Side-chain replacements in an antibody Fv against ribosomal protein uS15c

The target is small ribosomal subunit protein uS15c from Polypodiidae: MKEHKPIQEYISDKKKNTGFTASQIFYLSDRVLKLTSHLQIHTKDYSSQIGLWKLLGRRKKLLAYIYKRNTGLFRRIVKDLGLRGLKNV

The starting binder is an antibody Fv: VH: EVQLLESGGGLVQPGGSLRLSCAASGFLFGFFGMSWVRQAPGKGLEWVSSIDTDGDSIYYADSVKGRFTISRDNSKNTLYLQMNSLRAEDTAVYYCARSTEASFGFGTGFGVWGQGTTVTVSS VL: QAVLTQPASLSASPGASASLTCTLRSGLNVGDNNIYWYQQKPGSPPQYLLRYGSFSIKQQGSGVPSRFSGSKDASANAGILLISGLQSEDEADYYCMIQHSDDDVFGGGTKLTVL

This is the structural model for those sequences.
């Protein structure tokens, strides 16, 4: 169950509505880092640029979901990922 | 090639103003948080200000709040720092820095640095 | 108490290893923080080396040799930058950084001398 480790953490988390979402944010963030590094070398790879765009959009939606349900978890996640947090809207 | 190029530094009297610019190229500027970091002569690094990808979240060090304004123009790939009411302690090399990770409004760290522009505040 | 404390200087021999520490003040926990590391050579801008902190996110900067690595020492409440196989070009100032509240906060820096 290596690929499903985040699901196991979700199942054991008593605030479980956000545990699975947090695991997906982790997975997406790893993908973002890899595509960012790729695009620093391959700057005109437009397929990867579109991919990065989609990953960032998906992560933003998941972060917004966690922010609304568990602000404390949100702050820990954004700090651990090196992010500053949600927009002021 | 990822590049950041600062300009607008110079000699200014206390109480004066300067506007710094940072021209970015070789990356998707609108996907990255941007920052200013300064270094006084012979001293360490000091974070000054950060702005998220859309300009919606803006952060300042206490030492510059109310005097400095960070902004960005994503259509021109340019970061700005408007510095007002300058003091001698603002004398430093000012570096433009890009976040380590692409984000939509969520980026920090200093993954790419410019060469810096020197600001000297002296009578 | 400063948010981050670094020793002012450290000396090590070529080919040896250097362990640079970045200690968080009491009330902060190294386990809860991403520790960013930067190198600055005389007359040059800083360069990003790596960050270390989250469970799965360890990021080396572009072009940074694998002999640079990060870790945490929970008992000392410190981030660690390990440089193995020291070379003369590793002589530089090294800064750590964390996000503290809405601020990015640097340590005072360590001057590494390779003798």

The site includes a helical surface around target Leu33, Thr36, Trp53 and Leu56, and a stretch from target Lys79 to Lys87 where a helix gives way to a loop. All structures and binding outcomes here come from computation, not from experiment. Numbering is sequential along each chain; binder residues are marked heavy or light, and unmarked residues belong to the target. Each step modifies the incumbent, the best design so far, and is judged against it.

Step 1 introduces heavy Gly105Ser/light Gln99Ile. The glycine has no stable target contact, and the glutamine grazes Lys79, Leu83 and Arg84. The pair is predicted to be tolerated, and the start remains the incumbent. The serine brushes Leu86 and the isoleucine rests against Gly82, contacts that apparently add little.

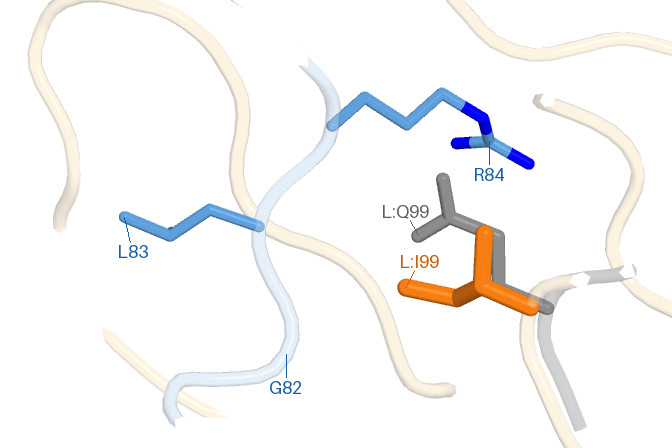
Light Gln99Ile near target Gly82, Leu83 and Arg84, with the old side chain gray, the new one orange and target residues blue. In every panel, a dashed line is a polar contact in that particular model; a bond that most other predictions lack is treated as absent in the text.

Step 2 makes heavy Phe106Arg in CDR-H3, where the ring has only marginal contact with Leu83, Arg84 and Gly85. The replacement is predicted to be strongly advantageous and is carried forward. The new arginine lies against Arg84 despite their like charges. Elsewhere, hydrogen bonds form from heavy Arg98 to Gln40, the heavy Ala102 backbone to Thr36, and light Gln99 to the Gly82 backbone, while heavy Tyr59 leaves Arg84 and heavy Thr108 loses its backbone bond to Gly82. Arginine side chains can stack, which may offset the repulsion, though the benefit could also come from the wider rearrangement.

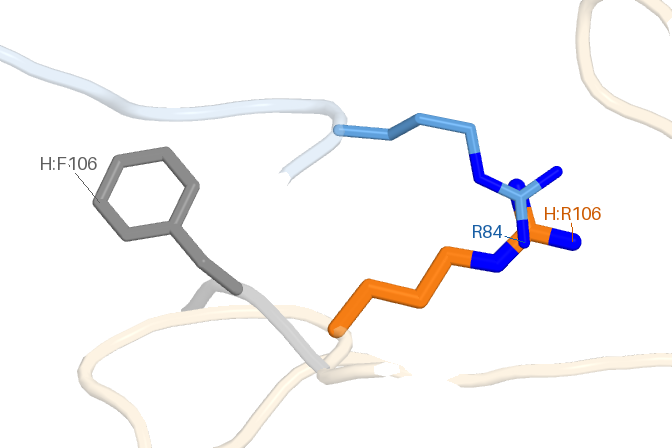
Heavy Phe106Arg beside target Arg84, with the old binder laid onto the new pose.

Step 3 exchanges that arginine, which rests on Arg84, through heavy Arg106Tyr. This is predicted to be damaging. The tyrosine also lies against Arg84 and bonds to it backbone to backbone, but the hydrogen bonds gained in step 2 vanish and several starting contacts return. An aromatic ring here seems to favor the earlier arrangement.

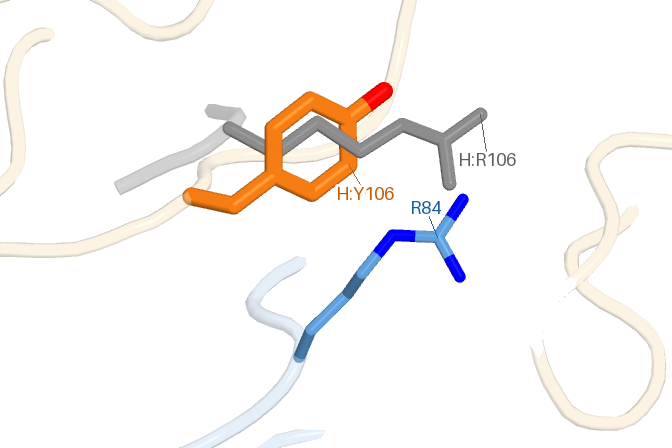
Heavy Arg106Tyr beside target Arg84.

Step 4 combines heavy Ala102Thr/light Phe55Tyr. The alanine sits against Leu52 and bonds through its backbone to Thr36; the phenylalanine contacts Ile7 and Phe26, with a backbone bond to Asp80. The combination is predicted to be damaging. The tyrosine adds Gln8 and Ile11, but the threonine loses the alanine's contacts and merely skims Arg59. A branched side chain may fit poorly against these helices, although neither replacement is tested alone.

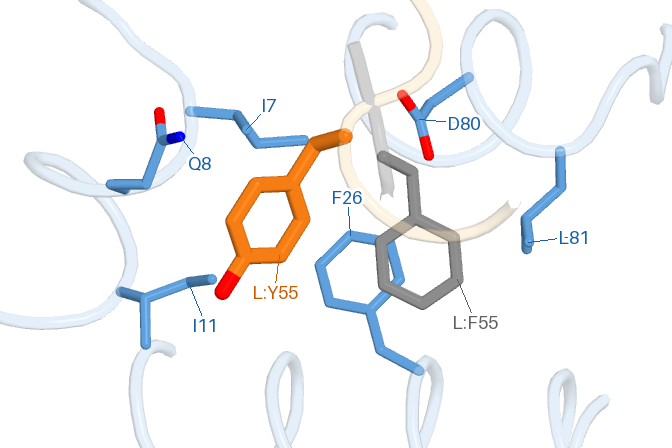
Light Phe55Tyr among target Ile7, Gln8, Ile11, Phe26 and Asp80.

In step 5, heavy Ser103Tyr replaces a residue in faint contact with Leu56 and Arg59. The predicted effect is damaging. The tyrosine reaches Leu83, while neighboring heavy Ala102 loses Thr36 and Leu52, and heavy Arg98 loses Gln40. Accommodating the ring probably shifts CDR-H3 on the helical surface.

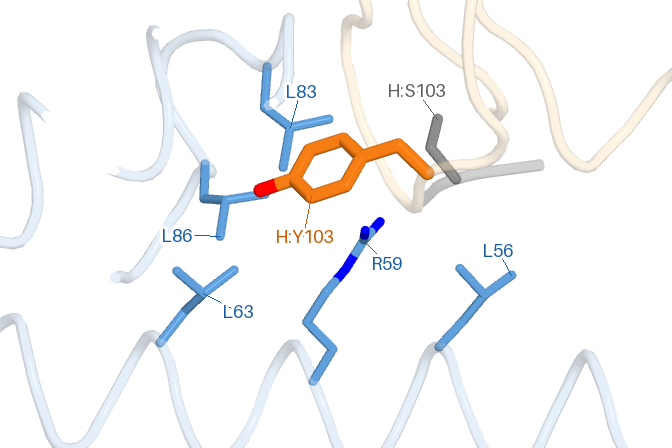
Heavy Ser103Tyr with target Leu56, Arg59 and Leu83.

Step 6 tests heavy Ser57Glu/light Gly31Leu, at positions that graze Lys87 and His4, respectively. These replacements are predicted to be tolerated but are not retained. The glutamate and nearby heavy Asp56 settle against Lys87, and the leucine finds no lasting partner. Extra acidity near this lysine appears to offer little.

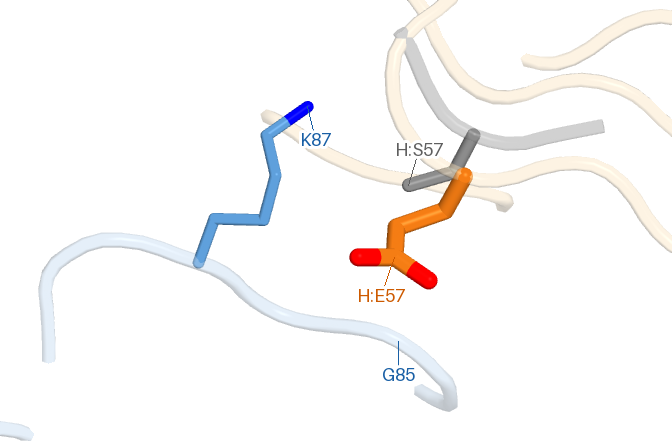
Heavy Ser57Glu near target Gly85 and Lys87.

Step 7 alters CDR-H3 with heavy Arg98Asn/heavy Glu101His. The arginine hydrogen-bonds to Gln40, and the glutamate lies against Leu33. Together the changes are predicted to be damaging. The histidine keeps Leu33, but the asparagine makes no stable contact, and light Gln99 comes away from Gly82. The cost could stem from either replacement or from their joint effect on the loop.

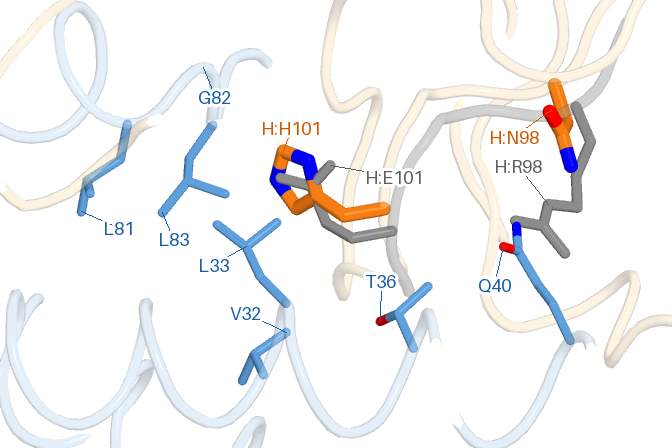
Heavy Arg98Asn/heavy Glu101His with target Val32, Leu33, Thr36 and Gln40.

Step 8 applies heavy Phe32Ala/heavy Val112Thr, where the ring leans on Thr36 and the valine just reaches Gln40. This variant is predicted to be damaging. The threonine keeps a marginal contact, whereas the alanine falls short of the target and heavy Arg98 loses its bond to Gln40. The missing aromatic packing is a plausible cause, though it is not isolated.

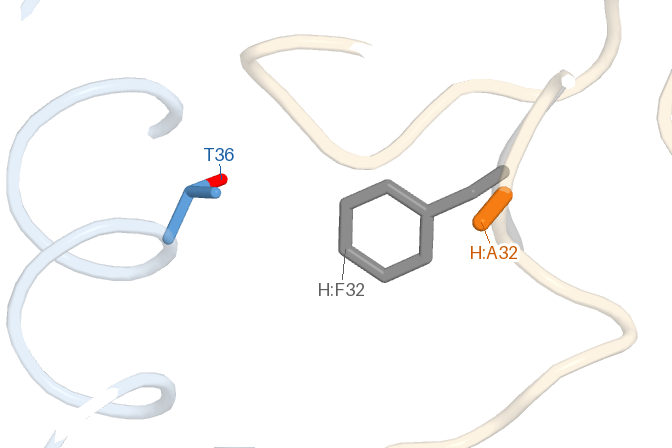
Heavy Phe32Ala beside target Thr36.

Step 9 pairs heavy Ser57Asp/light Asn34Ile. The serine brushes Lys87, and the asparagine hydrogen-bonds to the Asp80 backbone. The pair is predicted to be tolerated, leaving the incumbent in place. The aspartate skims Gly85 and Lys87, the isoleucine sits loosely along Lys79 to Gly82, and light Ser54 also stops bonding to Asp80. These bonds to Asp80 therefore look dispensable.

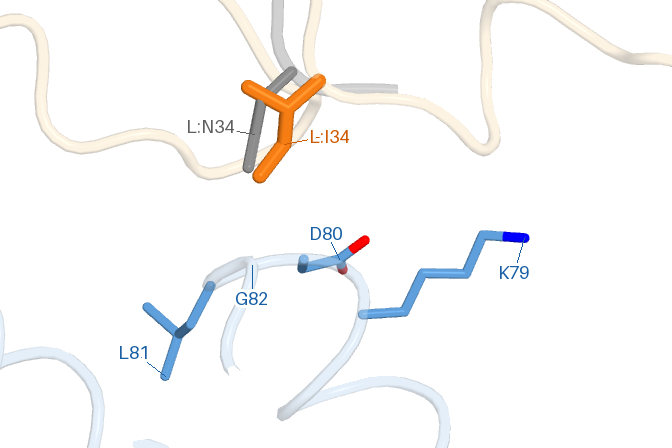
Light Asn34Ile along target Lys79, Asp80, Leu81 and Gly82.

Step 10 makes light Tyr52Phe/light Asp102Tyr. The original tyrosine has no stable target contact, and the aspartate touches Arg84 only faintly. The outcome is predicted to be damaging. The new residues engage the target just as little, and heavy Arg98 loses its bond to Gln40. Removing a negative charge near Arg84 may matter, but the direct contacts do not explain the result.

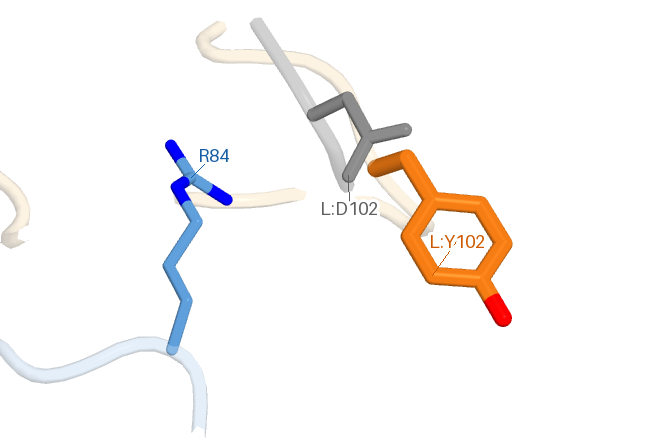
Light Asp102Tyr near target Arg84.

Step 11 changes a framework residue that grazes Leu33 and Leu81, through light Arg51Ile. On its own, this replacement is predicted to be damaging. The isoleucine has no persistent target contact, although light Gln59 gains a hydrogen bond to Ser37. The arginine's reach or charge may contribute more than its sparse contacts suggest.

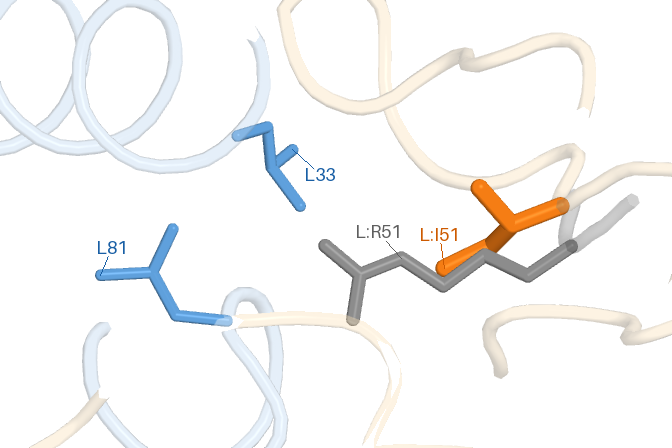
Light Arg51Ile with target Leu33 and Leu81.

Step 12 introduces heavy Asp52Asn/light Phe55Tyr. The aspartate has no regular target partner, while the phenylalanine contacts Ile7, Phe26 and Asp80. Predicted to be advantageous, the pair joins the incumbent. The asparagine brushes Gly85, and the tyrosine again adds Gln8 and Ile11 to the ring's contacts. Either broader packing or the removed charge could help. Since the same tyrosine appears in step 4, heavy Ala102Thr becomes the likelier source of the damage there.

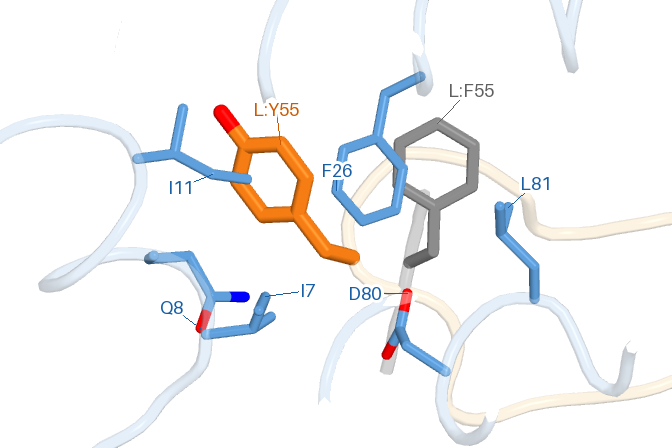
Light Phe55Tyr with target Ile7, Gln8, Ile11, Phe26 and Asp80.

Step 13 tests light Ser54Ala/light Ser56Asn on either side of that tyrosine. The first serine hydrogen-bonds to Asp80, and the second skims Phe26 and Asp80. The changes are predicted to be tolerated and are not kept. The alanine only grazes Lys5 and Asp80, the asparagine makes no stable contact, and light Tyr55 loses Ile11 and its bond to Asp80. Hydrogen bonding to Asp80 again seems to count for little.

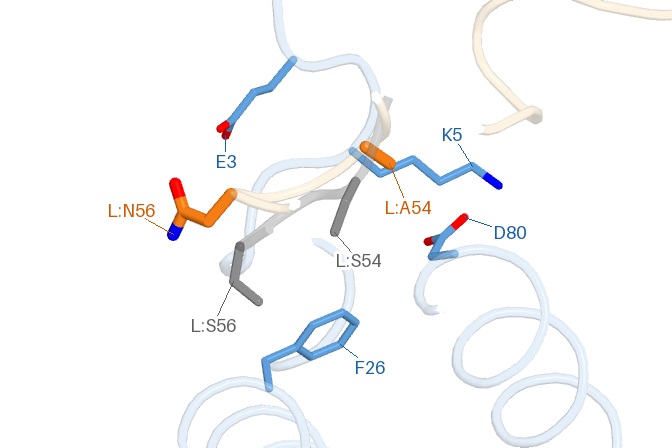
Light Ser54Ala/light Ser56Asn near target Lys5, Phe26 and Asp80.

Step 14 combines light Tyr36Gln/light Arg51Trp. The tyrosine just reaches Gly82, and in this incumbent the arginine hydrogen-bonds to the Leu81 backbone. The predicted effect is damaging. The glutamine loses touch with the target, the tryptophan rests on Leu81 without the bond, and light Tyr55 leaves Ile11 and Phe26. With step 11, this suggests that hydrophobic side chains substitute poorly for light Arg51, though the glutamine may share responsibility.

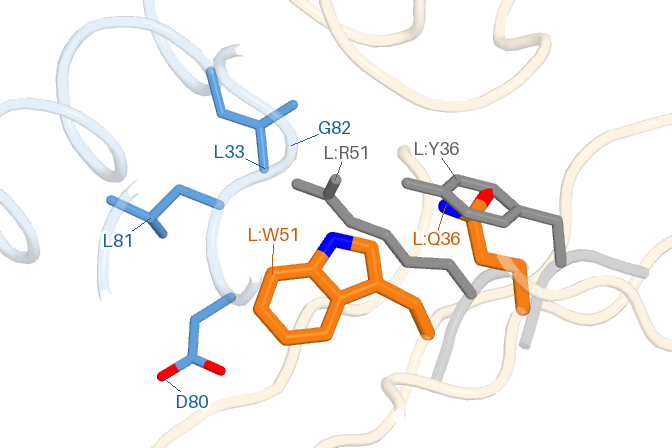
Light Tyr36Gln/light Arg51Trp with target Leu33, Asp80, Leu81 and Gly82.

Step 15 applies heavy Arg106Glu/light Asp103Leu. Both original residues now bond to Arg84 through their backbones, and the arginine also lies against it. This pair is predicted to be severely damaging. The glutamate keeps the backbone bond and contacts Leu83, Arg84 and Gly85, but forms no salt bridge. The leucine scarcely reaches Arg84, light Ser101 loses its bond to that residue, and light Gln99 leaves Gly82. A loosened CDR-L3 may outweigh any charge attraction, and either replacement could cause it.

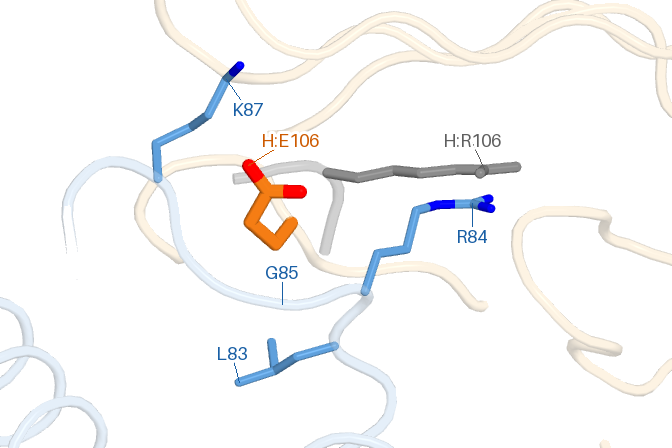
Heavy Arg106Glu among target Leu83, Arg84, Gly85 and Lys87.

In step 16, heavy Arg98Ser/light Ser54Asn replaces residues that hydrogen-bond to Gln40 and Asp80, respectively. The variant is predicted to be tolerated, and the incumbent stands. Both bonds disappear, leaving only a faint contact between the asparagine and Asp80. Loss of the Gln40 bond accompanies several damaging steps, but this result suggests that it does not explain them by itself.

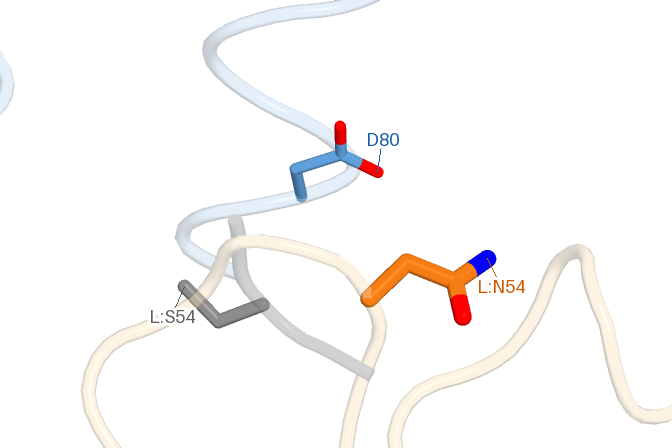
Light Ser54Asn beside target Asp80.

Step 17 makes heavy Phe31Leu/heavy Gly107Val. The phenylalanine sits against Leu52 and Trp53, and the glycine brushes Gly82 and Arg84. The pair is predicted to be advantageous and is carried forward. The leucine contacts Leu56 as well as Leu52 and Trp53, while the valine skims Leu81 to Leu83. Heavy Glu101 gains Val32 and Thr36, and heavy Thr108 regains its backbone bond to Gly82, as light Arg51 and light Gln99 lose their bonds to the target. A closer fit against the helices may account for the gain, but neither replacement can take sole credit.

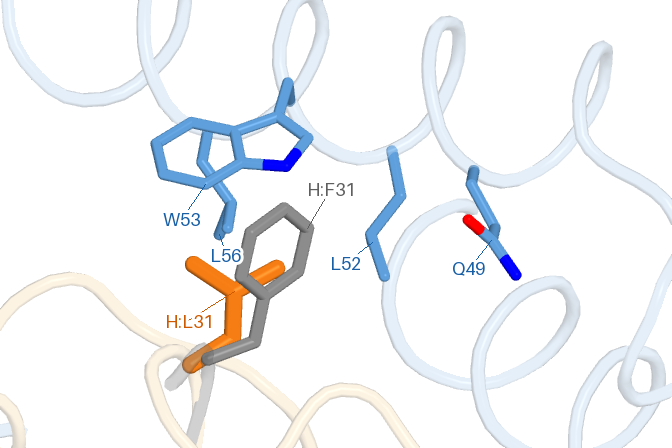
Heavy Phe31Leu with target Gln49, Leu52, Trp53 and Leu56.

The best design overall carries heavy Phe31Leu/heavy Asp52Asn/heavy Phe106Arg/heavy Gly107Val/light Phe55Tyr, a set predicted to be strongly advantageous over the start, and its interface is modelled with confidence: VH: EVQLLESGGGLVQPGGSLRLSCAASGFLFGLFGMSWVRQAPGKGLEWVSSINTDGDSIYYADSVKGRFTISRDNSKNTLYLQMNSLRAEDTAVYYCARSTEASFGRVTGFGVWGQGTTVTVSS VL: QAVLTQPASLSASPGASASLTCTLRSGLNVGDNNIYWYQQKPGSPPQYLLRYGSYSIKQQGSGVPSRFSGSKDASANAGILLISGLQSEDEADYYCMIQHSDDDVFGGGTKLTVL

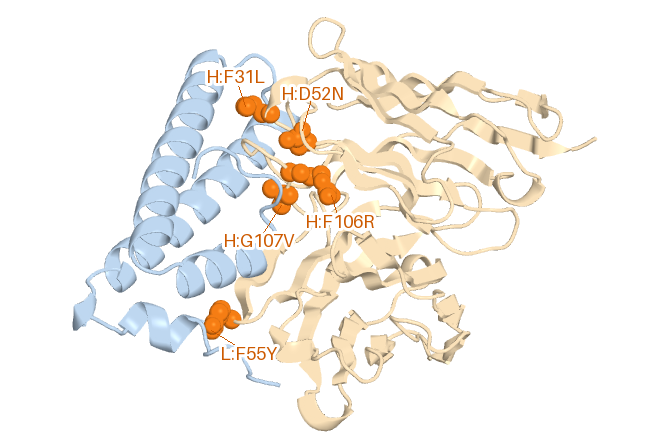
The final complex, with the target pale blue, the binder pale orange and side chains that differ from the start as orange spheres.

Against this target, the predictions favor a binder that engages both the helical surface and the Arg84 loop. The clearest preference is for arginine at heavy 106, which outperforms phenylalanine and tyrosine despite lying beside Arg84. Heavy Thr108 and light Asp102 add hydrogen bonds there, while light Asp104, heavy Asp56 and light Asp32 form salt bridges with Arg84, Lys87 and Arg76, respectively. On the helices, the favored design covers Thr36, Leu52, Trp53 and Leu56 with hydrophobic heavy Leu31, heavy Phe32 and heavy Phe104, and keeps heavy 102 and heavy 103 small. Heavy Leu31 with heavy Val107, and heavy Asn52 with light Tyr55, are supported only as pairs.

The predictions argue against a large ring at heavy 103 or heavy 106 and against a hydrophobic substitute for light Arg51. Less directly, paired replacements warn against branching at heavy 102, an acid at heavy 106, truncating heavy Phe32, and replacing heavy Glu101, light Asp102 or light Asp103. Hydrogen bonds to Gln40 and Asp80 appear expendable, and added negative charge at heavy 57 brings no evident gain in predicted binding.